A tryptophan sits on a strand of the target, a ribosomal subunit interface protein from Candidatus Woesebacteria. The site around it is mostly strands, mixing aromatic side chains with lysines and arginines.

The target's sequence: MKIDIKTKDLEITEYIQKLVQKKLVSKIDRVTKNLTDDEKKATLRLKKRSRWGFRVNLSMWLPGKHHIFSEEIHKDLQSALVNLREEVISQIKEYKEKHNK

The starting design, a helical minibinder of 63 residues: DEEEEEEIEYEVERMRDELKERAIASGNGELLEELADAAFSASIDEQIKALERIKRILDEEEQ

Co-folded model of the target and the binder:
Amino acid sequence: MKIDIKTKDLEITEYIQKLVQKKLVSKIDRVTKNLTDDEKKATLRLKKRSRWGFRVNLSMWLPGKHHIFSEEIHKDLQSALVNLREEVISQIKEYKEKHNK
Amino acid sequence: DEEEEEEIEYEVERMRDELKERAIASGNGELLEELADAAFSASIDEQIKALERIKRILDEEEQ
């Protein structure tokens, strides 16, 4: 997939890039194998919150102008990404049922 | 003043979360993208401006 990662108040490190790849991108790609990278474009936004924890959101476009959106807040970044992934995959499955894919 | 700034940020987050629920219900993907980006504004003032624009659009769609 094509993913654009934006951050605020945290630094994009190699660890974060690998975490996003492993916990989010690779799992989404597995349920969207029938789509080209141009057909699954996403923006991932990661923010460290001032009081505690992280806010993460994903905006993704699929064929047919279908939009997927999910947002999570969690005390640690990995858990936020995993929760985000589960909601995104759930929406992808609904999309596939409606489009027989 | 740090305490006041944190209260403003908390209130803005609450407003944003309410607009998020309305935007999800509307099914407007472009609004959801603007909402997602608003939390990453360079300043709280820029975020408030973005949220007010989103609210105006939602108010108009719901008429």

All structures and binding effects here are computed, not measured. Each variant is compared with its parent, the best design so far, and mutations are always in the binder.

## Aspartate 37

Does D37Q improve predicted binding? No, it is about the same. In helix 2, D37 forms a salt bridge with the target's R45, which neutral glutamine only grazes. Binder A36 also trades packing on R45 for a backbone hydrogen bond to the target's N57. The salt bridge seems dispensable here, and the starting design remains the parent.

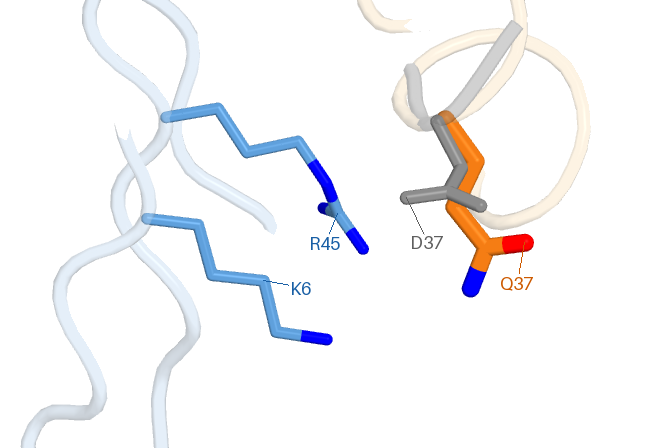
D37Q near the target's K6 and R45, with the old side chain gray, the new one orange and target residues blue. Throughout, dashed lines are the polar contacts of just the one model drawn; only those that persist from model to model count as bonds in the text.

## Glutamate 9

Is E9R predicted to bind more tightly than the parent? No, less tightly. E9, in helix 1, hydrogen bonds to the target's S50, and the variant has no reliable pose. S50 lies between R49 and R51, so another arginine is plausibly repelled.

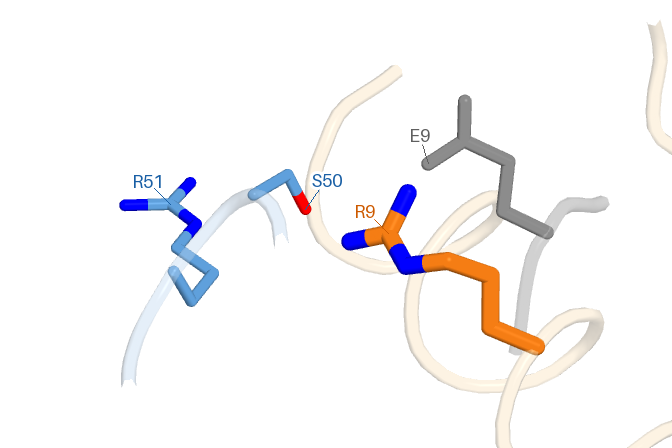
E9R near the target's S50 and R51.

## Arginine 16

How does R16K affect modelled affinity? It is detrimental. R16, in helix 1, pairs with the target's E71 while sitting near the like-charged R55. Lysine keeps the charge, yet the variant's placement is uncertain, suggesting that arginine's reach or broad hydrogen-bonding tip matters.

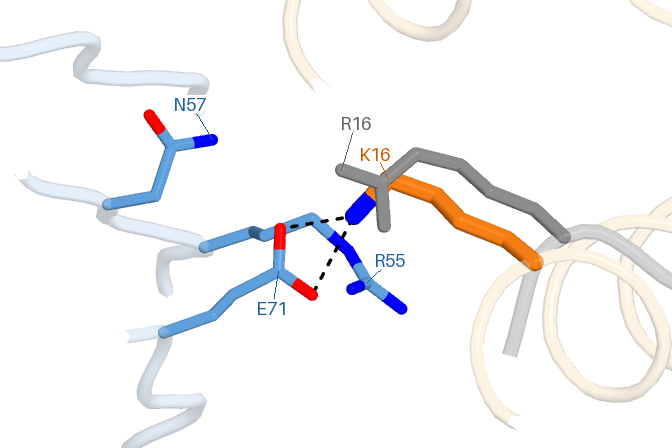
R16K near the target's R55, N57 and E71.

## Loop positions 40 and 42

Do F40M and A42D together improve predicted binding? Yes. F40 rests against the target's T7, K8, R45, L46 and K47, and flexible methionine keeps T7, K8 and R45. Where A42 only brushed the target's K8, aspartate forms a salt bridge, despite the target's acidic D9 nearby.

Elsewhere, binder E9 pairs with the target's R51 and binder S41 gains a backbone hydrogen bond to K47, while binder E13 loses R49. Neither mutation can be credited alone, and both pass into the new parent.

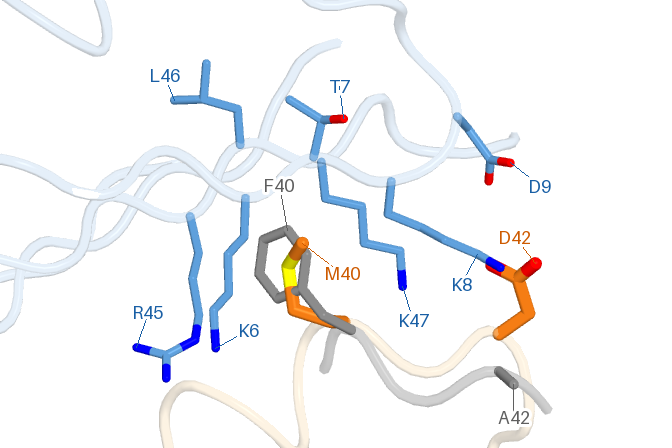
F40M and A42D near the target's K6, T7, K8, D9, R45, L46 and K47.

## Position 16 on the new parent

Is R16K now predicted to tighten binding? No, it loosens it greatly. The parent's R16 still pairs with the target's E71, and lysine again leaves the pose unresolved. In both backgrounds, positive charge alone appears insufficient.

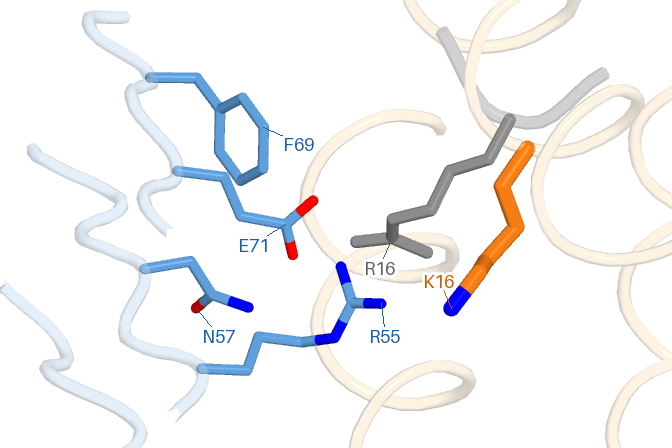
R16K near the target's R55, N57, F69 and E71.

## Positions 13 and 35

What do E13D and L35E do to computed affinity? They are strongly detrimental. E13, in helix 1, forms a salt bridge with the target's R55, while L35, in helix 2, skims its F69. No dependable pose emerges. Aspartate may be too short, or a charge may be unwelcome near the aromatic ring.

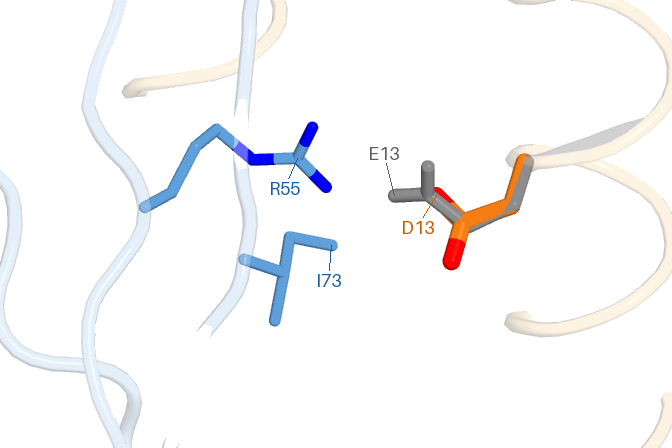
E13D near the target's R55 and I73, with the variant laid onto the parent's pose.

## Alanine 39

Is A39L a predicted improvement? Yes, a large one. In the loop, A39 offered a backbone hydrogen bond to the target's K47. Leucine instead nestles against K47 and R55, probably because these charged side chains have long hydrocarbon stems that suit a nonpolar partner.

Helix 1 also recovers contacts, joining binder E9, E13 and D17 to the target's S50, R49 and R55, respectively. The E9–R51, S41–K47 and D42–K8 links disappear. This variant becomes the parent.

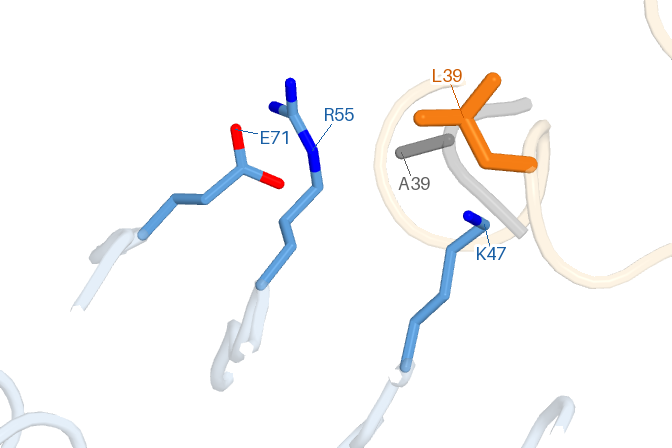
A39L near the target's K47, R55 and E71.

## Positions 8 and 60

Is the variant with I8L and E60A expected to bind more tightly? No, about as tightly. Neither position, in helices 1 and 3 respectively, touches the target consistently before or after mutation. The parent stays.

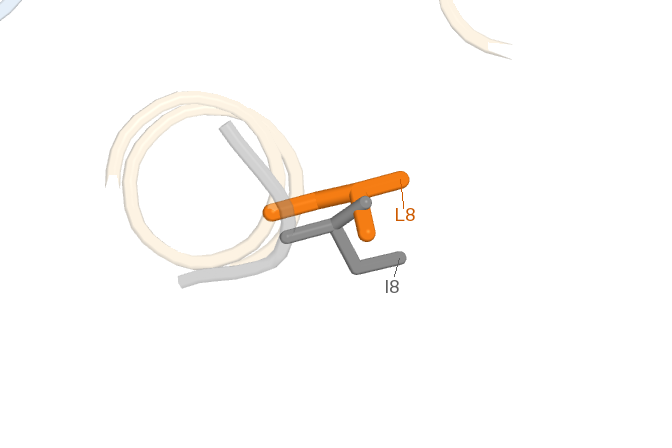
I8L, with no target residue close enough to draw.

## Glutamate 5

How does E5Y affect predicted affinity? It is roughly neutral. Neither side chain at this helix 1 position makes lasting contact with the target. Binder E9 gains a salt bridge to the target's K47 and a hydrogen bond to its S50 backbone, but also approaches its acidic D9. The tyrosine is not kept.

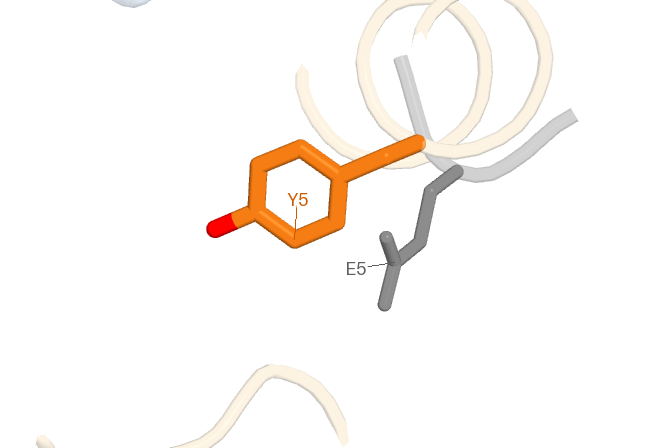
E5Y, with no target residue close enough to draw.

## Positions 24 and 39

Do I24E and L39V improve modelled binding? No, they are a large regression. I24, in helix 1, lies against the target's F69, which glutamate hardly reaches. Valine at 39 leaves the target's K47 and R55 for R45, and binder D37 stops packing there. Valine, like alanine, may be too short for leucine's role, though the lost F69 contact could matter as much.

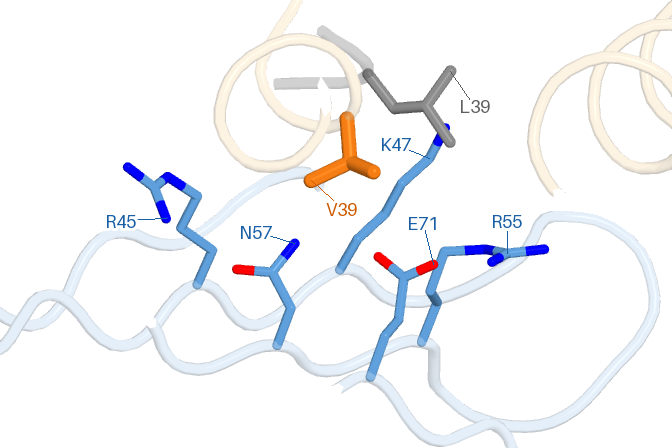
L39V near the target's R45, K47, R55, N57 and E71.

## Positions 17 and 36

Are D17A and A36Y predicted to tighten binding? No, they weaken it greatly. Alanine at 17 gives up helix 1's aspartate pairing with the target's R55. In helix 2, A36 fits against the target's R45 and F69. Tyrosine keeps F69 and the backbone bond to N57, loses R45, and adds S59 and H67.

However, the binder shifts, and its E9 and E13 lose their partners. The bulky ring may force that move, or the missing aspartate may allow it.

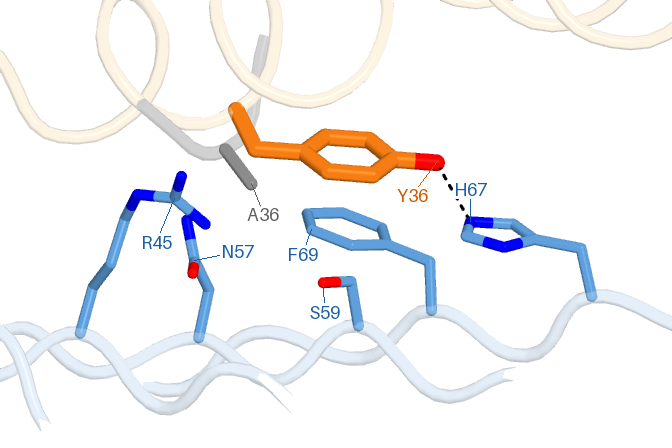
A36Y near the target's R45, N57, S59, H67 and F69.

## Glutamate 33

What is the computed effect of E33Y on affinity? It is strongly detrimental. From helix 2, E33 forms a salt bridge with the target's R45, hydrogen bonds to S59, W61 and H67, and leans on the latter two rings. With tyrosine, the binder cannot be placed reliably. A neutral ring probably cannot replace a carboxylate in this polar network.

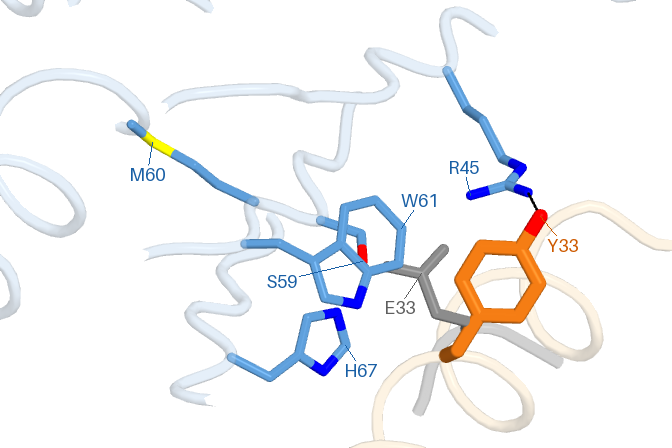
E33Y near the target's R45, S59, M60, W61 and H67.

## Positions 13 and 30

Do E13W and E30W improve predicted binding? No, it becomes far worse. E13 pairs with the target's R49 and R55, while E30, in helix 2, rests on its W61. Neither new tryptophan holds a contact. The binder shifts, its K20 meeting the target's H67 as its E9 and D17 lose S50 and R55. Losing an acid beside those arginines is one likely cause.

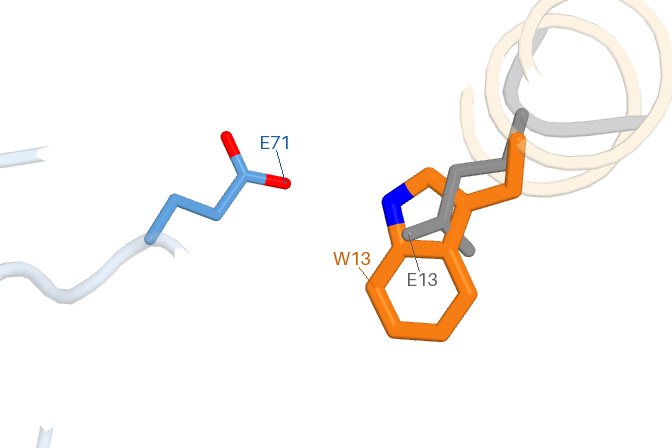
E13W near the target's E71, with the old binder laid onto the new pose.

## Positions 20 and 30

Is the variant with K20P and E30L expected to bind more tightly? No, far less tightly. K20, in helix 1, lies on the target's F69 and pairs with E71. Proline keeps only F69, and leucine at 30 loses the target's W61. The pose moves, detaching binder E9 and E13. Proline may distort the helix, although the change at 30 could also contribute.

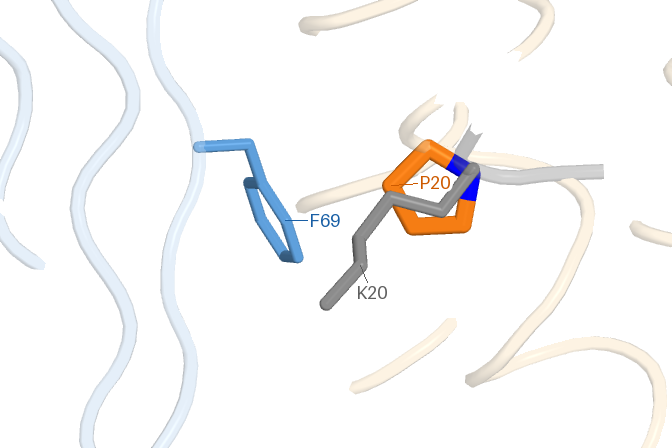
K20P near the target's F69, with the old binder laid onto the new pose.

## Alanine 36

How does A36G affect modelled affinity? It is strongly detrimental, and no clear pose forms. Glycine removes the methyl group that sits against the target's R45 and F69, and it tends to destabilize helices. Taken with the tyrosine variant, this suggests a snug spot suited to alanine.

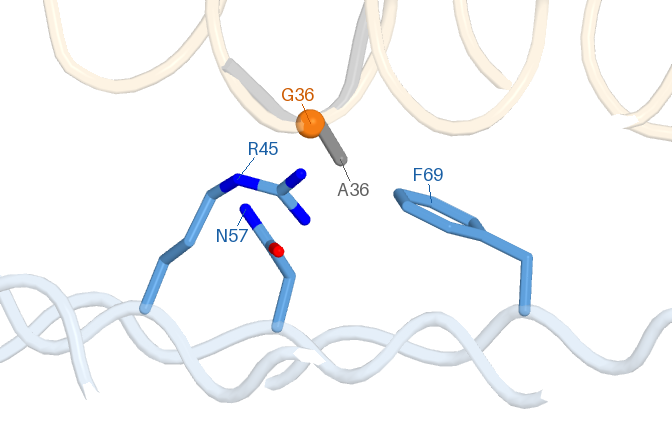
A36G near the target's R45, N57 and F69.

## Aspartate 17

Does D17Q improve predicted binding? No, it is a large regression. Glutamine relieves the like-charge encounter with the target's E71 but loses the salt bridge to R55. Binder E9 and E13 also let go of the target's S50 and R49, although binder L35 gains F69 and D42 regains K8. As the alanine variant hinted, this negative charge seems to help seat helix 1.

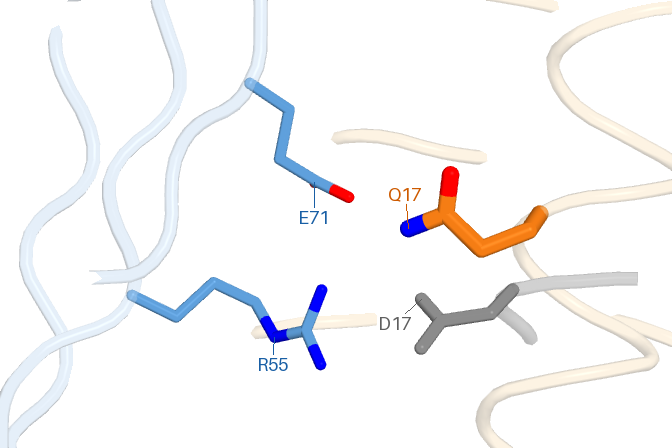
D17Q near the target's R55 and E71.

## What this target wants

The best design carries A39L, F40M and A42D. It has a confidently modelled interface and is predicted to bind far better than the start.

Its sequence: DEEEEEEIEYEVERMRDELKERAIASGNGELLEELADALMSDSIDEQIKALERIKRILDEEEQ

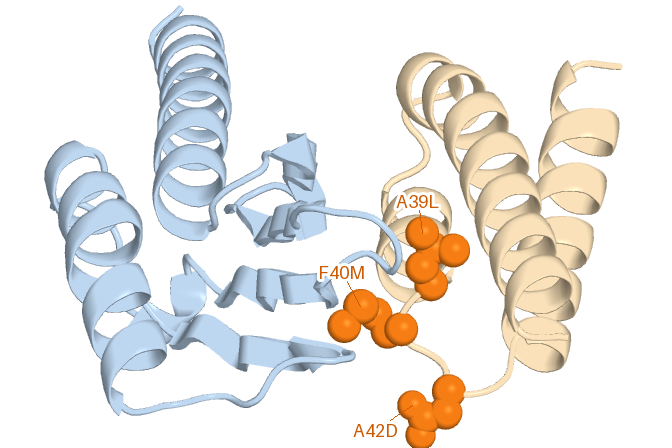
The final complex, with the target pale blue, the binder pale orange and side chains that differ from the start as orange spheres.

On helix 1, the predictions favor acids facing the target's basic patch: E9 at S50, E13 at R49 and R55, and D17 at R55. Binder R16 and K20 meet the target's E71, with arginine preferred at 16. On helix 2, they favor glutamate at 33, among the target's R45, S59, W61 and H67, and alanine at 36.

Nonpolar packing completes the interface. Binder I24 and L32 cover the target's F69, and in the loop M40 lies across its K6, T7, K8 and R45. Leucine at 39, against the stems of the target's K47 and R55, gives the clearest predicted gain from a single mutation.

The predictions argue against reversing the charge at 9, neutralizing 17, and putting tyrosine at 33 or glycine at 36. With less certainty, because these mutations came in pairs, they also disfavor replacing E13 or E30, proline at 20, glutamate at 24 or 35, bulk at 36 and valine at 39.